Nanobody variants against a secreted Streptomycetaceae protein

The nanobody covered a largely hydrophobic patch of strands and adjoining loops on its target, a secreted protein from Streptomycetaceae, with CDR3 reaching a neighboring helix. All structures and binding outcomes here were computed, not measured.

Target: MATAAAAWATVLVRRHLIHAMVPLPTGQWLVQHKPNGPVQLLEGPAAILNLTASIQRQLRTARPDSR

Starting nanobody: QLQLVESGGGLVQAGGSMRLSCAASGSISGYAMGWHRQAPGKQRELVAAIIKGSTVYDDSVKGRFTISRDNTKNTVYLQMNSLKVEDTAVYYCARYLSDPTVPPGYWGQGTQVTVSS

The two are predicted to dock like this:
């Protein structure tokens, strides 16, 4: 789960879907969605996977006339 | 290797204030920085973190603690106001890595903060 979270965090940042994602030694994550925007604290790798899934759903919904 | 050295800890009465400093042996510019603490018998927990001037705080310290940084001095600060006995802990400075695939960052040795009632 932790390895998958790190892999997805890398994808989200490289694709510019999230501005910054920083793993903490406590297993928590700092997430900044936009430059100069607020920082969100996520409690563990499961939260990263849920965030990834939420973004993927948003991308599908945001392009309703795309097939 | 980056070294982080905390200072400014000590004994303080409840309701008091204290400022911690963390001096880095190298550049902290562009890195997320933070403070963690470990009370006796507990795991190390996040207190505050800063990315480029955006900050986040544990709920237990919001409104009382302020994290700040001075990149020209490679130093991070934690201003602690309205201290409570429950804030008693060893406080550790950390520099985090920005690459999610790289192992956890660097820690300092810690500085003891003791809040007496």
């Amino acid at each position: 789960m932790a390895t998958a979270a790190a892999a997805w965090a890398t994808v989200l940042v490289r694709r510019h879907l999230i501005h910054a994602m920083v793993p903490l030694p406590t297993g928590q994550w700092l997430v900044q969605h936009k430059p100069n925007g607020p920082v969100q604290l996520l409690e563990g790798p499961a939260a990263i996977l849920n965030l990834t899934a939420s973004i993927q759903r948003q991308l599908r919904t945001a392009r309703p006339d795309s097939r | 290797q980056l070294q982080l050295v905390e200072s400014g800890g000590g004994l303080v009465q409840a309701g008091g204030s204290m400022r911690l400093s963390c001096a880095a042996s190298g550049s902290i510019s562009g890195y997320a920085m933070g403070w963690h603490r470990q009370a006796p018998g507990k795991q190390r927990e996040l207190v505050a973190a800063i990315i480029k001037g955006s900050t986040v705080y544990d709920d237990s310290v919001k409104g009382r603690f302020t994290i700040s940084r001075d990149n020209t001095k490679n130093t991070v600060y934690l201003q602690m106001n309205s201290l409570k006995v429950e804030d008693t802990a060893v406080y550790y400075c950390a520099r985090y890595l920005s690459d999610p695939t790289v192992p956890p960052g660097y820690w300092g040795q810690g500085t003891q903060v003791t809040v007496s009632s």

Numbering is sequential along each chain and follows no antibody scheme. Each variant was made from the running best, initially the starting nanobody.

1. Y96→V replaced a CDR3 tyrosine that lay against target V22, L24, P25 and L30. In a word, the prediction was worse. The variant could not be placed reliably on the target, perhaps because valine was too small to span this patch. Y96 stayed.

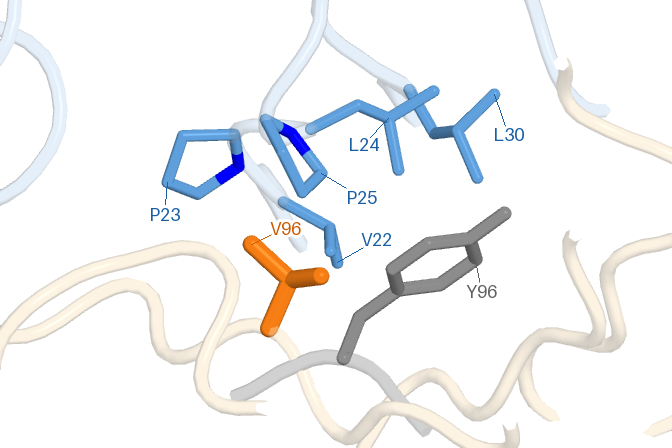
Y96→V beside target V22, L24, P25 and L30, with the old side chain gray, the new one orange and target residues blue. These views use one predicted model apiece and draw its polar contacts as dashes; the discussion ignores those that don't recur across predictions.

2. A49→Y replaced a CDR2 alanine resting on target L30. The variant was predicted to bind worse and was dropped. No dependable binding arrangement emerged; there was probably too little room for a ring.

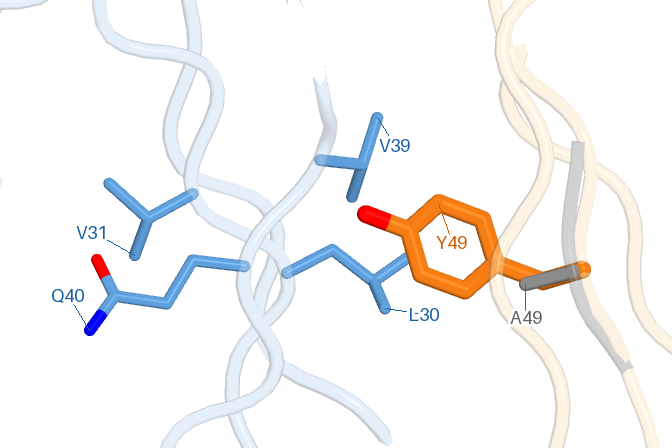
A49→Y overlaid on the earlier pose, near target L30, V31, V39 and Q40.

3. I51→E/L97→W changed a CDR2 contact with target L30 and V39, and a CDR3 residue that grazed target V22 and P23. The change seemed to hurt predicted binding badly and was discarded. The model left the complex uncertain. Burying a charge against hydrophobic residues was a plausible cost, though the bulky tryptophan may also have contributed.

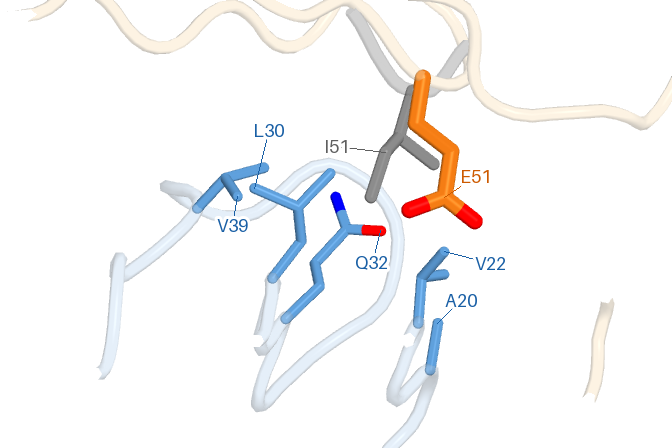
I51→E overlaid on the earlier pose, near target L30, Q32 and V39.

4. L97→I/P100→Y altered CDR3, where the leucine skimmed target V22 and P23 and the proline met target A9 and W29. The computed verdict was neutral, so the running best stood. I97 brushed target P23, while Y100 contacted target A6, A9, T10, P23 and W29 and hydrogen-bonded to the M21 backbone. The contacts did not explain why this broader footprint brought no gain.

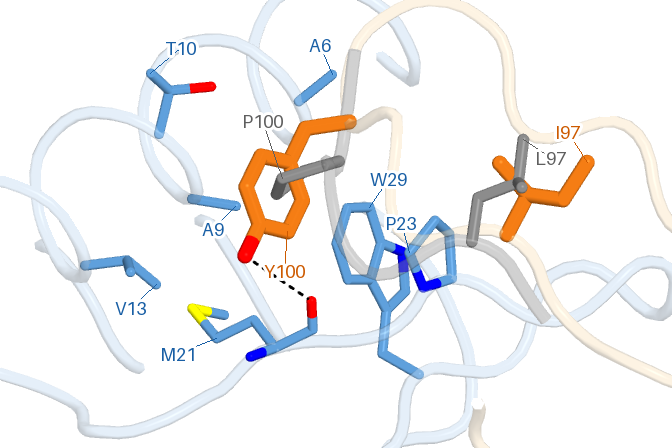
L97→I/P100→Y with target A6, A9, T10, M21, P23 and W29.

5. T101→F/P104→S replaced a CDR3 threonine at the fringe of target A6 and T10, and a proline lying on target P25. This variant was predicted to bind far better and became the running best. F101 settled against A6 and A7 of the target helix, binder P100 also reached A6, and S104 made no lasting contact. Covering small, nonpolar alanines with a flat ring likely helped, but neither replacement was tested alone.

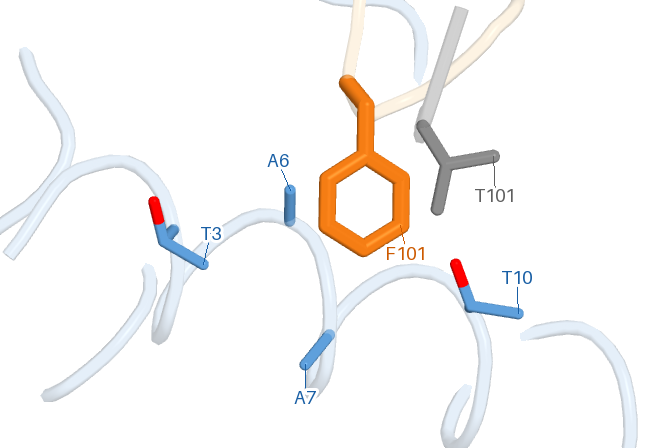
T101→F with target T3, A6, A7 and T10.

6. S98→V/P100→Y changed a CDR3 serine that skirted target M21 and V22, and the proline now against target A6 and W29. The change seemed to do little for predicted binding and was not kept. V98 met target V22, and Y100 spread over target A6, A9, T10, M21, P23 and W29. Binder L46 gained target Q28, while Y96 lost target L30. Possibly the added packing only offset the loss of proline's rigidity.

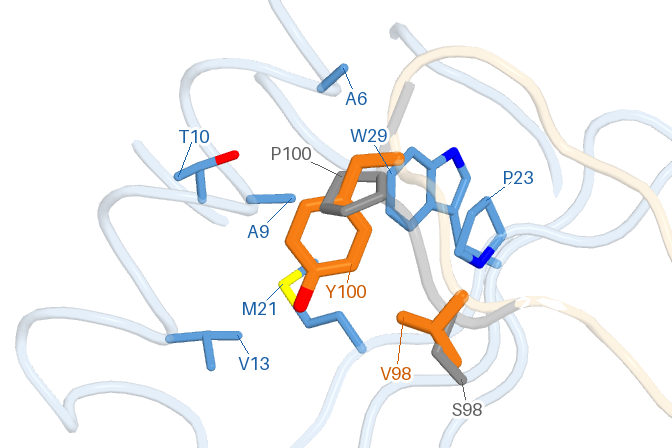
S98→V/P100→Y with target A6, A9, T10, M21, P23 and W29.

7. I51→H replaced the CDR2 isoleucine seated on target L30 and V39. Summed up briefly, the prediction was far worse, and I51 stayed. Histidine only grazed target A20, Q32 and V39, and binder S54 gained contact with V39 but lost a hydrogen bond to Q32. A polar ring probably fitted this greasy spot poorly.

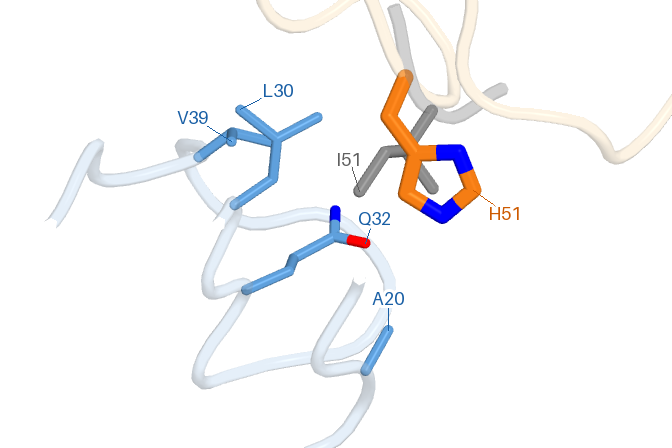
I51→H with target A20, L30, Q32 and V39.

8. T55→P replaced a CDR2 threonine in marginal contact with target V39. The variant was predicted to bind better and became the running best. Proline made equally little contact, but binder K52 gained a hydrogen bond to target N36, and L46 reached target Q28. By restricting the backbone, proline may have held CDR2 in a favorable shape.

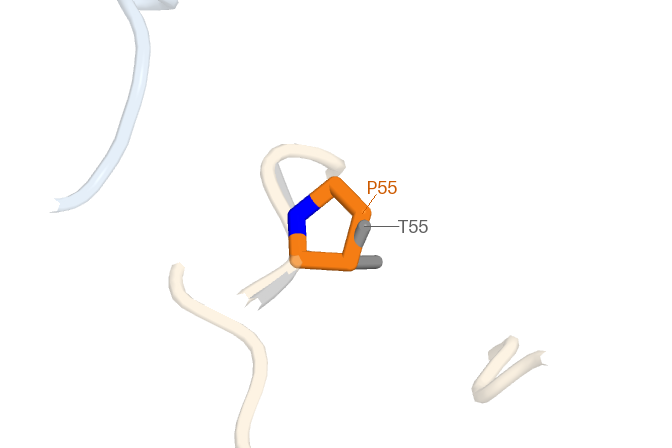
T55→P, with no target residue near enough to draw.

9. D99→V replaced a CDR3 aspartate that brushed target P23. The change appeared to hurt modelled binding and was dropped. V99 lay against target A9, T10, V13, P23 and W29, and both its backbone and binder S98 hydrogen-bonded to the target M21 backbone. However, binder P100 lost target A6 and W29, and F101 lost A6. The loop had apparently traded away more useful contacts than it gained.

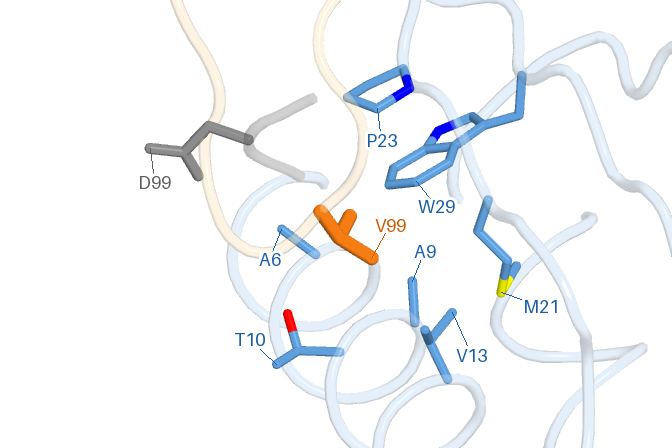
D99→V with target A9, T10, V13, M21, P23 and W29.

10. S54→G/L97→F replaced a CDR2 serine hydrogen-bonded to target Q32 and the backbone of N36 and G37, and a leucine just reaching target V22. In short, predicted binding was far worse, and neither was kept. G54 merely skimmed target V39, F97 found no stable contact, and binder K52 lost its bond to target N36. Removing the serine hydroxyl was a likely cause, though its effect was not isolated.

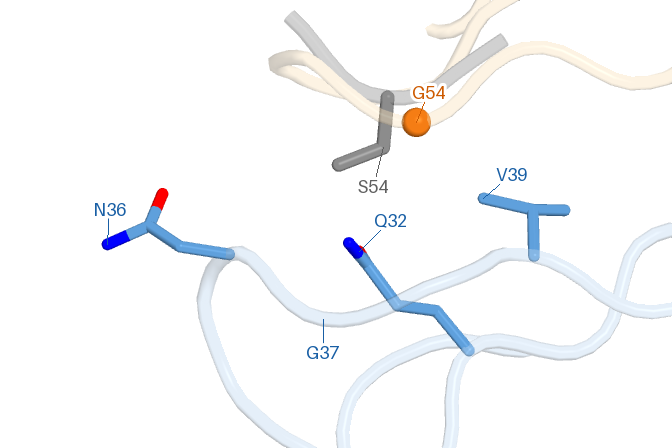
S54→G with target Q32, N36, G37 and V39.

11. V56→Y/S104→V changed a CDR2 valine on target V39 and a CDR3 serine at the edge of target P25. The variant was expected to bind worse and was set aside. Y56 covered target V39, Q40 and L41, while V104 had no consistent partner. Binder L46, I51 and K52 lost their contacts with target Q28, Q32 and N36, respectively. The larger ring may have displaced its neighbors, but V104 could share the blame.

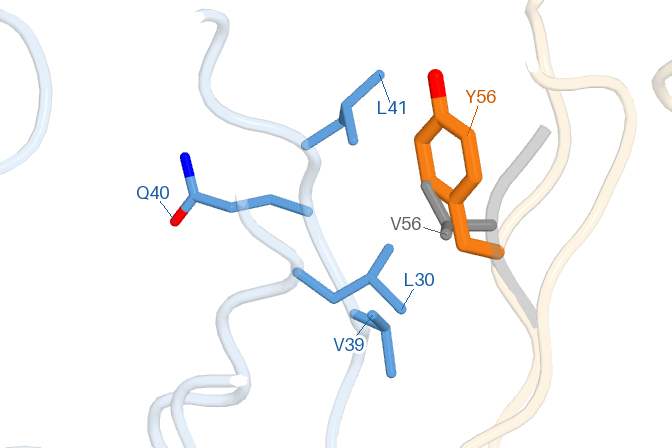
V56→Y with target L30, V39, Q40 and L41.

12. Y96→D/L97→N replaced the tyrosine spanning target V22, L24, P25 and L30, and the leucine grazing V22. The change seemed to weaken computed binding and was rejected. D96 retained only target V22, and N97 held no contact. Binder P103 gained target L24, but L46 lost target Q28 and K52 its bond to target N36. Short polar side chains were probably a poor match for this nonpolar surface.

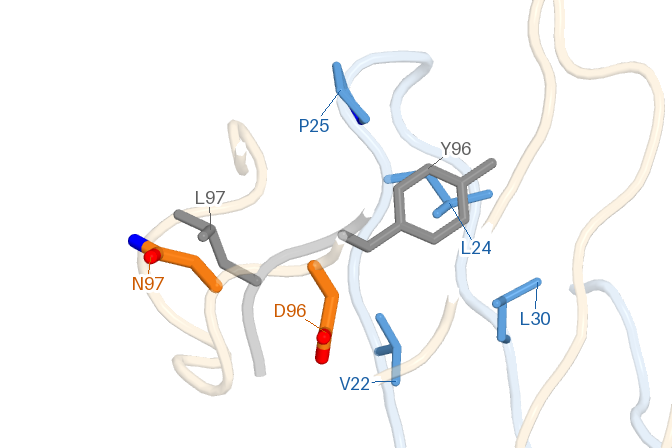
Y96→D/L97→N with target V22, L24, P25 and L30.

13. Y96→I put a branched aliphatic residue in place of the ring over target V22, L24, P25 and L30. Put simply, the prediction was far worse, and the running best stood. The model gave no trustworthy placement, suggesting that hydrophobicity alone could not substitute for tyrosine's shape.

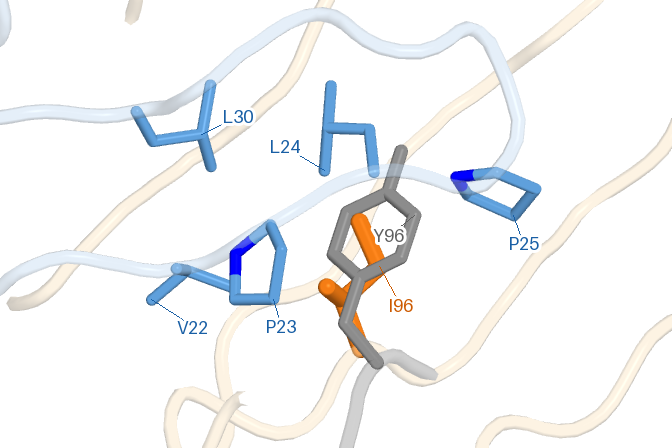
Y96→I overlaid on the earlier pose, near target V22, L24, P25 and L30.

14. P103→I replaced a CDR3 proline resting on target P23. The variant bound worse in the model and was dropped. Isoleucine reached target P23, L24 and P25, so lost contact was not the explanation; proline may have been supporting the loop's conformation.

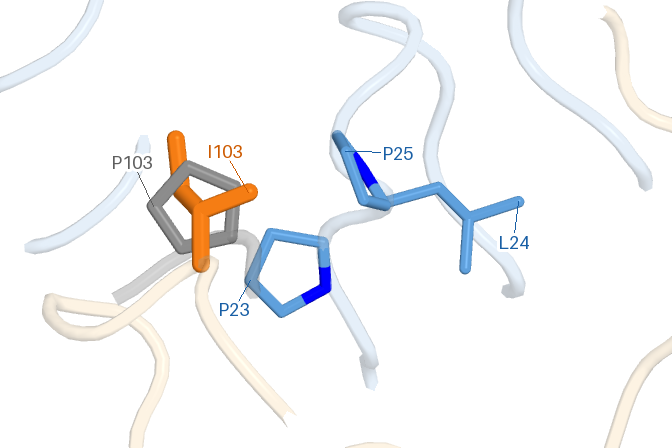
P103→I with target P23, L24 and P25.

15. Y96→L exchanged the tyrosine on target V22, L24, P25 and L30 for leucine. The change appeared to hurt predicted binding greatly, and Y96 remained. Leucine held only target L24, while binder L46 and K52 lost target Q28 and N36, respectively. It likely lacked the reach and flat face needed to bridge the patch.

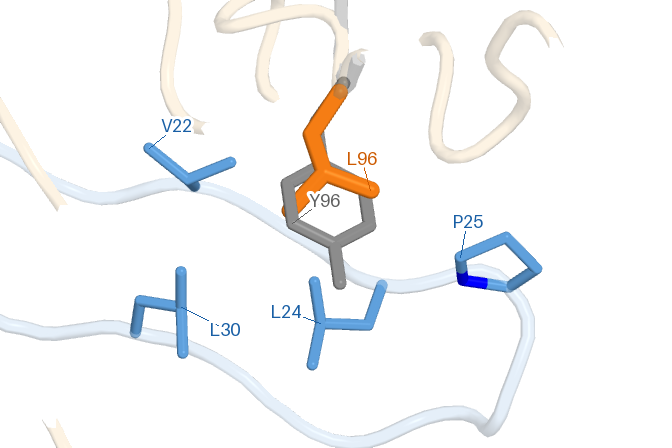
Y96→L with target V22, L24, P25 and L30.

16. G105→A replaced a CDR3 glycine that had no persistent target contact. In a word, the prediction was better, and this became the running best. Alanine only brushed target P25, and binder Y96 lost target L30. These contacts did not account for the gain, which might have come from a less flexible backbone.

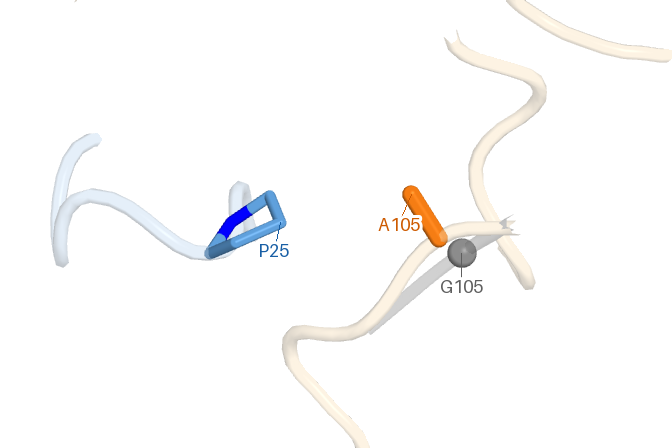
G105→A with target P25.

The best design overall carried T55→P/T101→F/P104→S/G105→A. It was predicted to bind far better than the start, with a confidently modelled interface.

Final nanobody: QLQLVESGGGLVQAGGSMRLSCAASGSISGYAMGWHRQAPGKQRELVAAIIKGSPVYDDSVKGRFTISRDNTKNTVYLQMNSLKVEDTAVYYCARYLSDPFVPSAYWGQGTQVTVSS

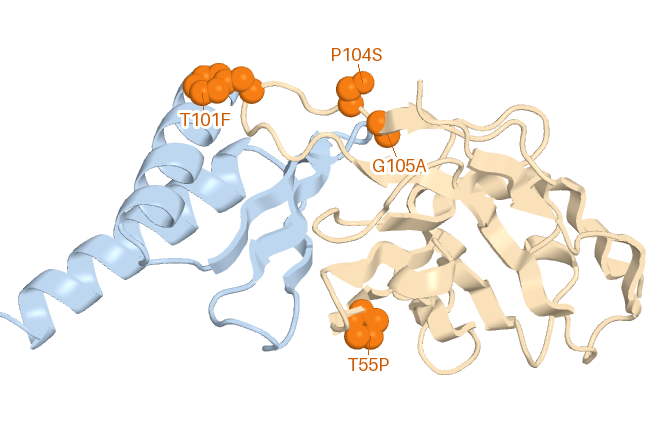
The whole final complex, with the target pale blue, the binder pale orange and side chains that differ from the start as orange spheres.

The predictions favored a close hydrophobic fit over the target's strands and loops. Binder Y96 bridged target V22, L24 and P25, and every variant with a smaller residue there fared worse. In CDR2, they favored small A49 on target L30, aliphatic I51 and V56 around target V39, and hydrogen bonds from K52 and S54 to the target's Q32, N36 and G37 region. Binder A32, L46 and W107 added packing but were never varied.

At the target helix, the favored design had P100 and aromatic F101, the latter introduced together with S104. P55, P103 and A105 were each preferred to the alternative tried, plausibly for controlling loop shape. The predictions argued against bulk at binder position 49, polar residues at 51, and new CDR3 contacts that displaced P100 and F101. A larger footprint alone did not improve predicted binding.